The target was a 2Fe-2S Rieske-type ferredoxin from Methanocella.

Target sequence: MVYTKVAKTADIQPGTIKGFVIDGKKIAVANVDGQFFSIEDSCPHQKQPLSQGMMMGNVVMCLYHGYRVDLTTGESLNTANERVKTYPAKVEGDDILIDV

Starting nanobody (VHH), numbered sequentially along the chain rather than by an antibody scheme: QVQLQESGGGLVQPGGSLRLSCAASGLTISTYVMGWFRQAPGKEREFVAMIIILFGVTDYADSVKGRFTISRDNGKNTVYLQMDSLKPEDTAVYYCAAVRYTRGNLYYPSTYNSWGQGTQVTVSS

Folding the sequences together gives this model.
């Protein structure tokens, strides 16, 4: 596993989500009540960026079709047994690190 | 100018029901996220329910799931909160809120930029 620094904790305020491209991968990083979660930044159906969606607690909704993903698990709320890839995230000091 | 006006609050006994209304003017609710929040004395304003009208997506705070139902009437430009099986802990001022597009969290009051004046709901024997 190789953790890569992607942002400072201050760059992603509670209740917000931000998109990154790391090693050619689109990754969305969300701050859910002070904890950071990272998922593939691509809605499964239309490849639209989840980082441009609306958050509802620990869920993000894609703007195009209302597709909803649990940010903590990557699980779809629309389609049983479907999920978006998750990446381990951690905080060291004020740095957000992701295992891509 | 955007105005939200809540109505339907009042005094009710535990186990009773109330229906709150939020009439909107200066905006068309069909392109908005509409939410209900509440504030009990000495507490912060907290999320109750919301509806993303374009998608028909609703969500509720855990404390009210199964008892409260958000709905809308686009023709009357109004959203409703049906509150059943009311408990004393539901006592609060209830506020209607609106936001059009946001990258913020819809559970947070700070995400919404239009607010009503509030209507008091008191659940007491």
């Amino acid at each position: 596993m190789v953790y890569t620094k992607v942002a400072k904790t201050a760059d992603i305020q509670p209740g917000t989500i931000k998109g990154f491209v790391i090693d050619g991968k689109k990754i969305a990083v969300a701050n859910v009540d002070g904890q950071f979660f990272s998922i593939e930044d691509s809605c499964p159906h239309q490849k639209q960026p989840l980082s441009q969606g609306m958050m509802m607690g620990n869920v993000v909704m894609c703007l195009y079709h209302g597709y909803r993903v649990d940010l903590t698990t990557g699980e779809s709320l629309n389609t049983a047994n479907e999920r978006v890839k998750t990446y381990p995230a951690k905080v060291e000091g004020d740095d957000i690190l992701i295992d891509v | 100018q955007v105005q939200l006006q809540e109505s339907g609050g009042g005094l009710v006994q535990p186990g009773g029901s109330l229906r709150l209304s939020c009439a909107a003017s200066g905006l068309t609710i069909s392109t908005y996220v509409m939410g209900w929040f509440r504030q009990a004395p000495g507490k912060e304003r907290e999320f109750v329910a919301m509806i993303i009208i374009l998608f028909g997506v609703t969500d509720y705070a855990d404390s009210v799931k199964g008892r409260f139902t958000i709905s809308r009437d686009n023709g009357k430009n109004t959203v409703y909160l049906q509150m059943d099986s009311l408990k004393p802990e539901d006592t609060a001022v209830y506020y209607c809120a609106a936001v059009r597009y946001t990258r913020g969290n819809l559970y947070y009051p700070s995400t919404y930029n239009s607010w009503g004046q509030g209507t008091q709901v008191t659940v007491s024997s």

All structures and binding effects described here were computed, and none was measured.

The first candidate, Tyr108Phe in CDR3, was a poorer predicted binder than the starting design. Binder Tyr108 lay against target Pro14 and Gly15 and hydrogen-bonded to target Asp33. Phenylalanine kept the ring contacts but lost the hydrogen bond, suggesting that the hydroxyl was useful. Contacts from binder Phe55 to target Tyr64 and from binder Asn105 to target Met56 also disappeared. The starting design remained the parent.

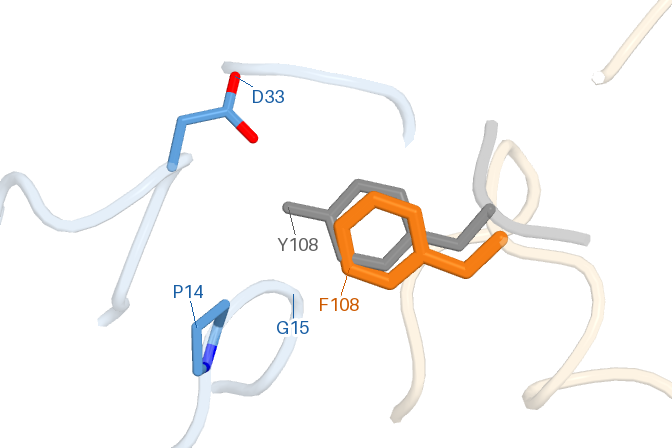
Tyr108Phe beside target Pro14, Gly15 and Asp33, with the old side chain in gray, the new one in orange and target residues in blue. Each close-up shows one of several predicted models, with close polar atoms joined by dashes; some don't hold up in repeat predictions, and the text doesn't count them.

Leu106Glu, also in CDR3, was predicted to be severely damaging. The leucine rested on target Met54 and Met56, while its main chain hydrogen-bonded to that of target Met55. With glutamate, the complex could not be modelled reliably, so no new contacts could be assigned. The likely difficulty was the cost of stripping water from a carboxylate to place it between nonpolar methionine side chains.

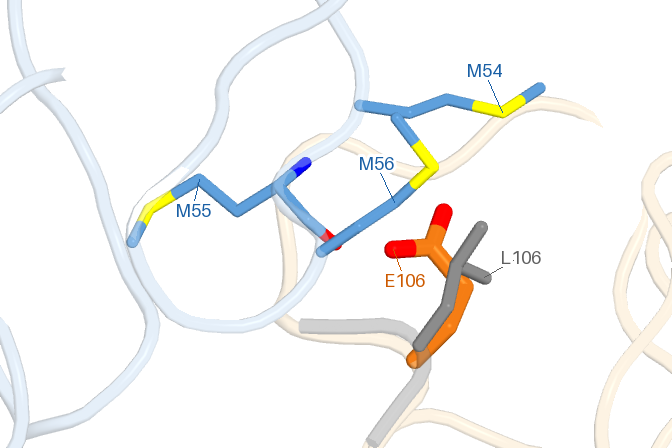
Leu106Glu with target Met54, Met55 and Met56.

Arg103Ser gave a poorer predicted binder. In the parent, this CDR3 arginine hydrogen-bonded to target Gln52, whereas serine only grazed the target segments from Gly15 to Ile17 and from Ser51 to Met55. Binder Val57, Thr102 and Asn105 also lost their contacts with target Arg68, Met54 and Met56, respectively. Serine was probably too short to anchor this part of the loop.

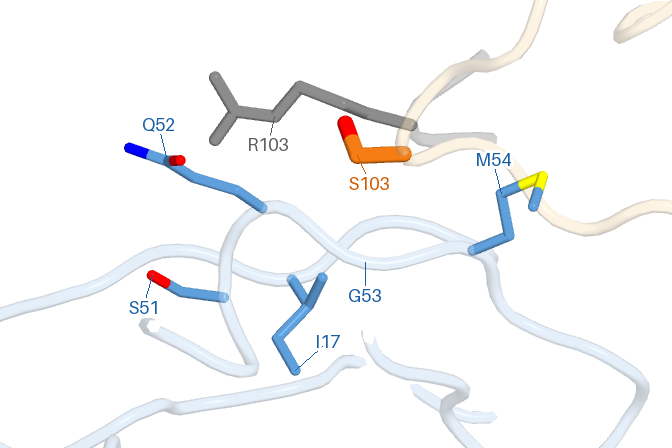
Arg103Ser with target Ile17 and Ser51 through Met54.

The double replacement Gly56Asp/Arg103Lys was predicted to be advantageous and became the parent. Binder position 56, in CDR2, had no persistent contact with the target as either glycine or aspartate. Lys103 retained the positive charge and the hydrogen bond to target Gln52, and additionally lay against that residue. This closer fit was a plausible source of the gain, although the candidate alone could not separate the effects of the two replacements.

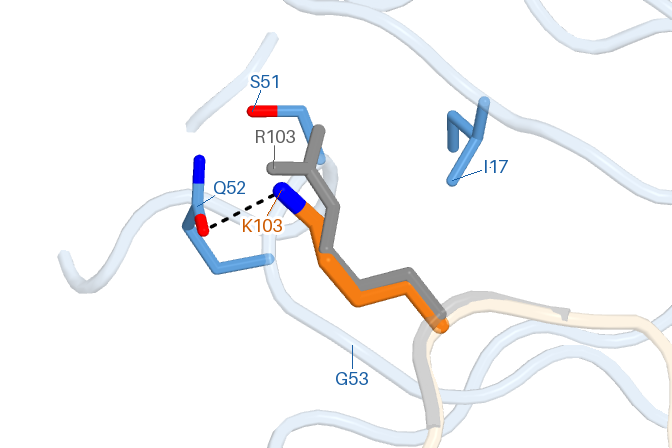
Arg103Lys with target Ile17, Ser51, Gln52 and Gly53.

Met50His/Tyr108Glu produced a much poorer predicted binder. In the parent, Met50 of CDR2 touched target Met56, and Tyr108 covered target Pro14 and Gly15 while bonding to target Asp33. The candidate yielded no dependable binding geometry. Histidine brought a polar ring to a hydrophobic contact, and glutamate exchanged an aromatic surface for a negative charge near the target aspartate. Either change, or both, could have been responsible.

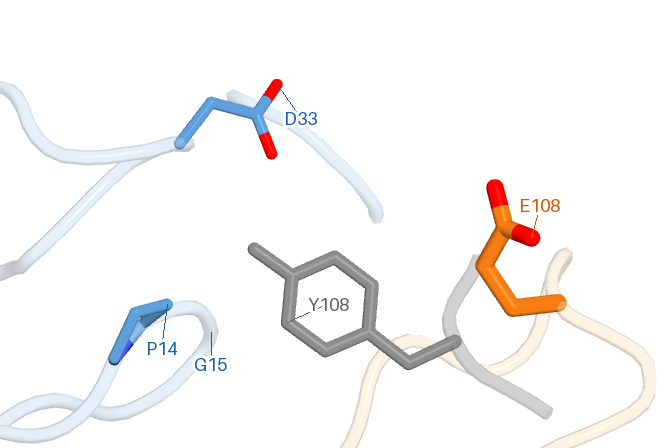
Tyr108Glu with target Pro14, Gly15 and Asp33.

For Val33Thr/Tyr107Asp, the predicted effect was strongly damaging. Binder Val33, in CDR1, had touched target Met54, but the more polar threonine held no stable contact. In CDR3, Tyr107 had lain across target Met56 and Gly57, and aspartate replaced this with a hydrogen bond to the Gly57 backbone. Binder Ile52 gained contact with target Met56, while binder Tyr101 left target Leu63. The new hydrogen bond apparently did not repay the lost nonpolar contact, though the penalty could not be divided between the replacements.

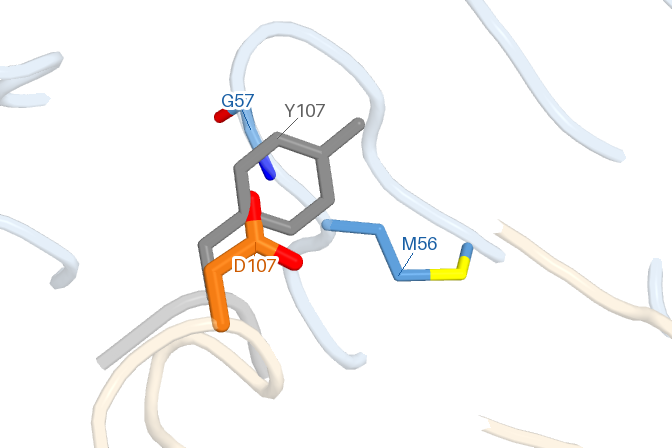
Tyr107Asp with target Met56 and Gly57.

Asp59Phe, in CDR2, was predicted to be damaging. The aspartate had only brushed target Met56, whereas phenylalanine reached target Met56, Val59, Arg68 and Leu77. Binder Thr102 lost its contact with target Met54. The enlarged contact surface did not explain the result. Removing a negative charge in the vicinity of target Arg68, or crowding the interface with a large ring, may have offset the added packing.

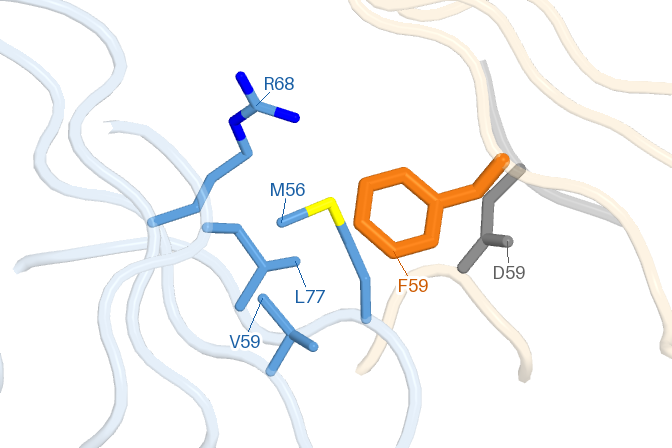
Asp59Phe with target Met56, Val59, Arg68 and Leu77.

A poorer predicted binder also resulted from Gly104Glu. This CDR3 glycine formed a main-chain hydrogen bond with the backbone of target Met55. Glutamate lost that bond and made only marginal contact with target Gly15, Thr16 and Met55. Binder Val33 and Thr102 both separated from target Met54, although binder Ile52 gained target Met56. Having no side chain, glycine probably allowed the close approach or loop conformation that backbone pairing required.

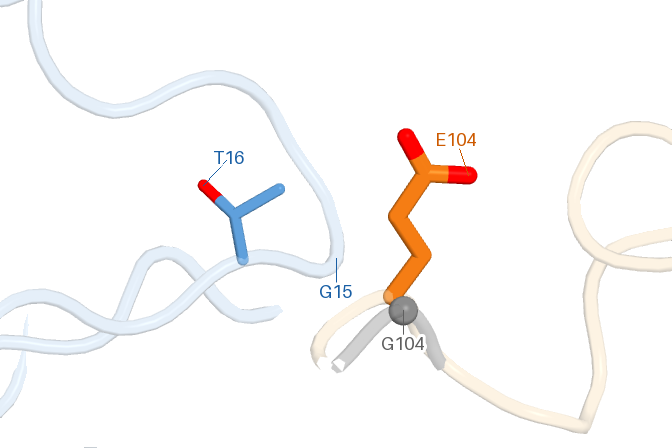
Gly104Glu with target Gly15 and Thr16.

Phe55Tyr was predicted to be tolerated, with essentially no change from the parent. The CDR2 phenylalanine contacted target Met61, Leu63, His65 and Gly66. Tyrosine kept the contacts with Met61, His65 and Gly66 and exchanged packing against Leu63 for a hydrogen bond to its backbone. Elsewhere, the bond between binder Gly104 and target Met55 was lost. Gains and losses appeared to cancel, and the parent kept phenylalanine.

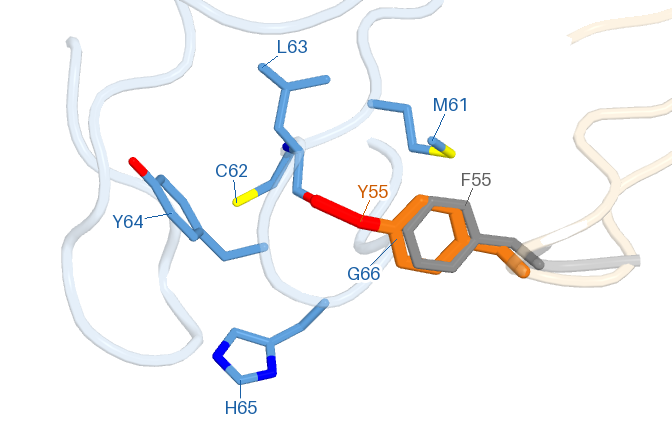
Phe55Tyr with the target segment from Met61 to Gly66.

Lys103Arg, which restored the original residue while retaining binder Asp56, was predicted to be damaging. Lysine both touched and hydrogen-bonded to target Gln52, but arginine in this background only touched it. The comparison isolated position 103 and supported a contribution from lysine to the earlier gain. Since both residues are positively charged, the preference probably reflected how well the compact amine fitted compared with the broad guanidinium group.

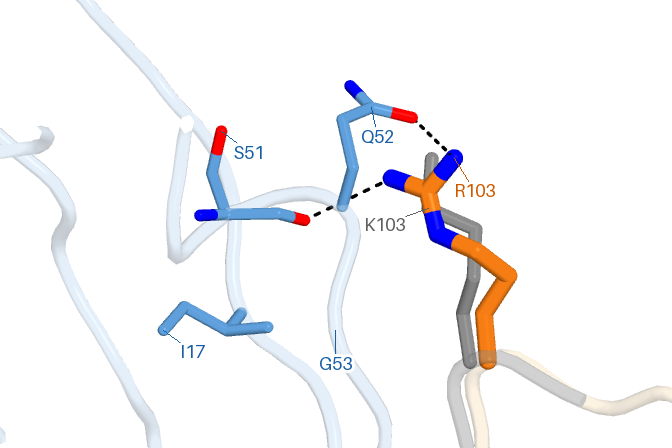
Lys103Arg with target Ile17, Ser51, Gln52 and Gly53.

The Tyr107Asn candidate was a poorer predicted binder than the parent. Asparagine still touched target Met56 but no longer covered target Gly57. Binder Val33 and Thr102 lost target Met54, and binder Tyr101 lost target Leu63, while binder Val57 gained target Met61. A flat ring can lie closely over the exposed backbone of a glycine, and the spread of these changes suggested that Tyr107 also helped to seat the neighbouring binder residues.

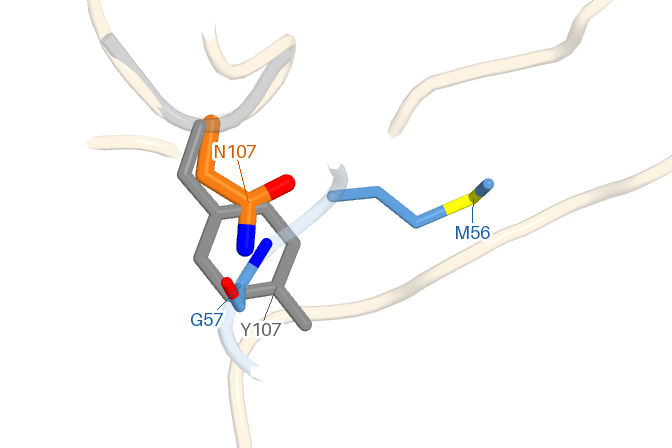
Tyr107Asn with target Met56 and Gly57.

Tyr101Met, in CDR3, yielded a better predicted binder and was carried forward. The tyrosine had contacted target Leu63, whereas methionine lay against target Met54, which binder Ile52 and Thr102 ceased to touch. Binder Lys103 gained hydrogen bonds to the backbone of target Ile17 and Ser51. Binder Asn105 now bonded to the backbone of target Gly15 through its side chain instead of its main chain. The flexible, nonpolar methionine may have suited Met54 while letting the loop settle into a better hydrogen-bonding arrangement.

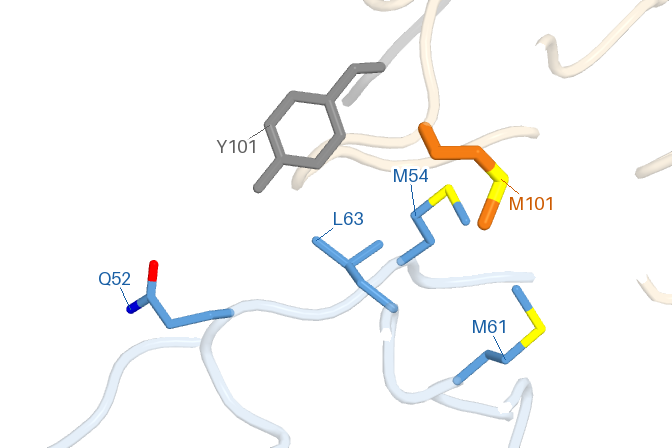
Tyr101Met with target Gln52, Met54, Met61 and Leu63.

Val99Gly was predicted to be advantageous, and this candidate became the parent. Neither valine nor glycine at this position near the base of CDR3 made a lasting contact with the target. The only contact gained was between binder Val57 and target Met56, which left the improvement largely unexplained. Removing a branched side chain may have given the binding loops room to adjust.

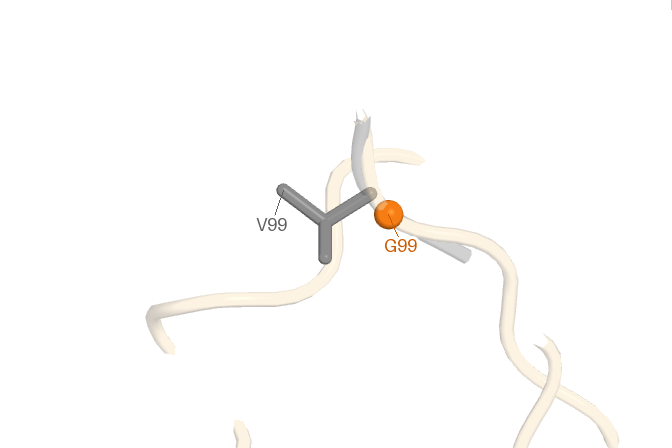
Val99Gly, with no target residue close enough to be drawn.

Asn105Asp was predicted to be highly damaging. The CDR3 asparagine hydrogen-bonded to the backbone of target Gly15 and touched target Met55. Aspartate remained against both residues but lost the hydrogen bond. The two side chains are nearly identical in shape, yet only the amide can donate a hydrogen bond to a backbone carbonyl. Loss of that donor, possibly compounded by a poorly solvated charge, was the likely cause.

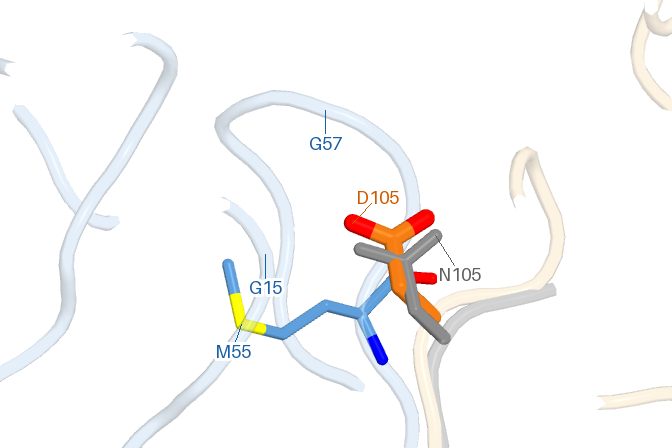
Asn105Asp with target Gly15, Met55 and Gly57.

With Lys103Asn, the candidate was a poorer predicted binder. Lysine bonded to the backbone of target Ile17 and Ser51 and lay against target Gln52. Asparagine preserved the Ser51 and Gln52 interactions but bonded to the backbone of target Gly53 in place of Ile17. Hydrogen bonding alone therefore seemed insufficient. Taken with the serine and arginine results, this suggested that the site favored a long, slender side chain ending in a compact charged donor.

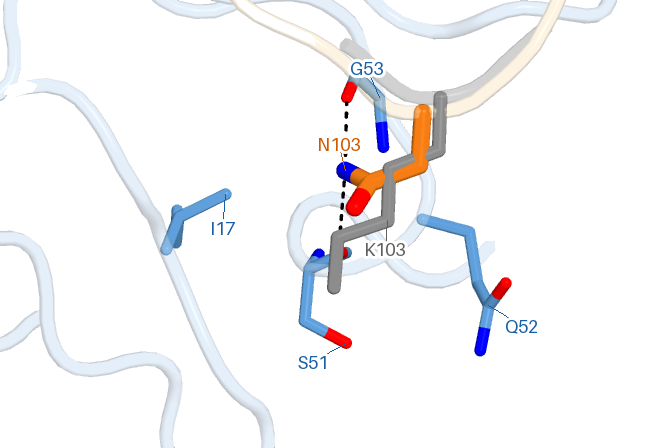
Lys103Asn with target Ile17, Ser51, Gln52 and Gly53.

Val57Ile/Leu106Tyr, which enlarged a residue in each of CDR2 and CDR3, gave a far poorer predicted binder. Ile57 kept valine's contact with target Arg68, and Tyr106 kept both the contact with target Met54 and the main-chain bond to target Met55. However, both positions lost target Met56. Binder Val33 also left target Met54 and binder Phe55 left target Leu63, while binder Ile52 regained Met54. The extra bulk probably disturbed the fit around the methionines, but neither replacement was tested alone.

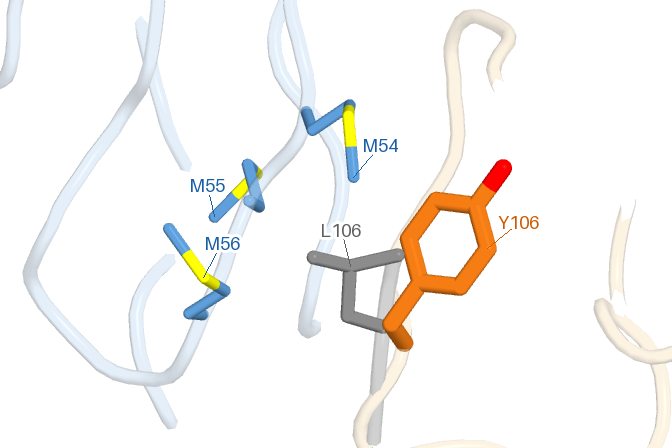
Leu106Tyr with target Met54, Met55 and Met56.

The predicted effect of Asn105Val was severely damaging. Valine stayed in contact with target Met55 but could not reproduce the side-chain hydrogen bond to target Gly15. Binder Met50 also lost target Met56, and binder Tyr108 lost target Gly15. Because neutral valine and charged aspartate both carried large penalties, the missing amide donor offered a better common explanation than charge.

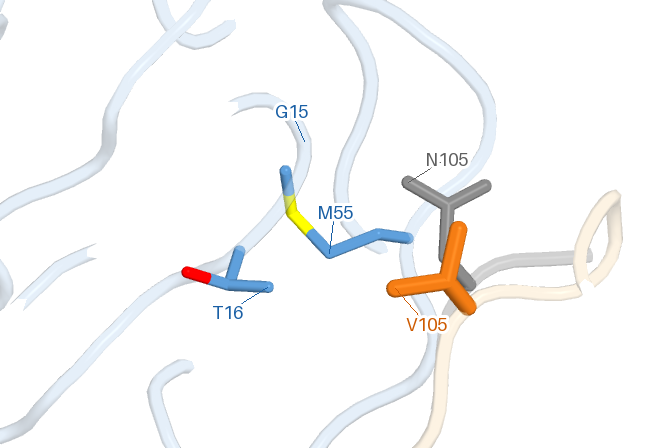
Asn105Val with target Gly15, Thr16 and Met55.

Tyr107Thr was predicted to be damaging. Whereas tyrosine spanned target Met56 and Gly57, threonine lost Met56 and only skimmed Gly57. As with asparagine, a small polar side chain appeared unable to replace the broad surface of the ring, and the parent was retained.

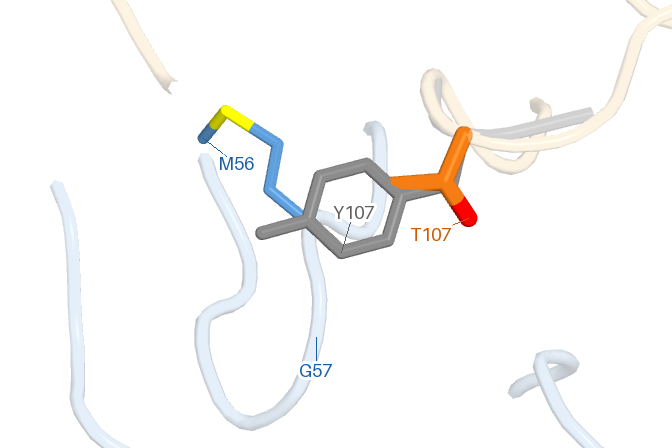
Tyr107Thr with target Met56 and Gly57.

The best design overall carried Gly56Asp/Val99Gly/Tyr101Met/Arg103Lys. It was a much better predicted binder than the starting nanobody, and its interface was modelled with confidence.

Final sequence: QVQLQESGGGLVQPGGSLRLSCAASGLTISTYVMGWFRQAPGKEREFVAMIIILFDVTDYADSVKGRFTISRDNGKNTVYLQMDSLKPEDTAVYYCAAGRMTKGNLYYPSTYNSWGQGTQVTVSS

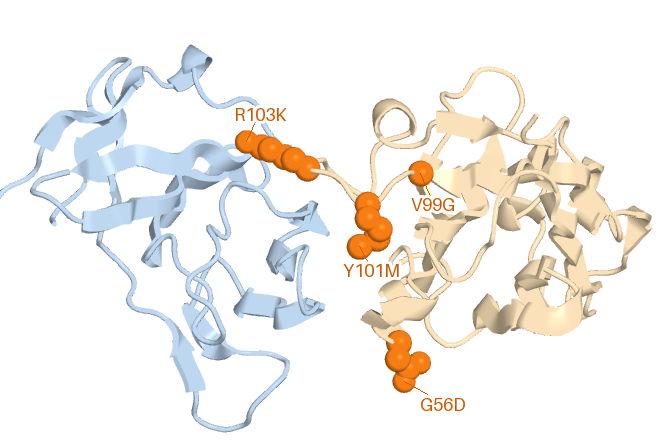
The whole final complex, with the target in pale blue, the binder in pale orange and the side chains that differ from the start as orange spheres.

Overall, the predictions favored a binder that paired its backbone with target Met55 and enclosed the flanking Met54 and Met56 with nonpolar side chains. Binder Gly104 and Leu106 supplied the backbone pairing. Binder Val33, Met101 and Leu106 covered Met54, while binder Met50, Val57, Leu106 and Tyr107 covered Met56, with the Tyr107 ring extending over target Gly57. In CDR2, Ile52 met target Met61, and either phenylalanine or tyrosine at position 55 suited the target surface from Met61 to Gly66.

Around this core, the predictions favored well-placed hydrogen-bond donors. These were lysine at binder position 103 for the backbone of target Ile17 and Ser51, asparagine at 105 for target Gly15, and tyrosine at 108, which bonded to target Asp33 at the start and to the Pro14 backbone in the final model. Glycine was preferred to valine at binder position 99, apparently for indirect reasons, and the separate value of binder Asp56 remained unknown. The changes to avoid, on these predictions, were acidic residues at binder positions 104 to 108 (tested at 107 and 108 only alongside another replacement), small polar residues at 103 or 107, loss of the donor at 105 or 108, and added bulk around target Met56, even where it enlarged the contact surface.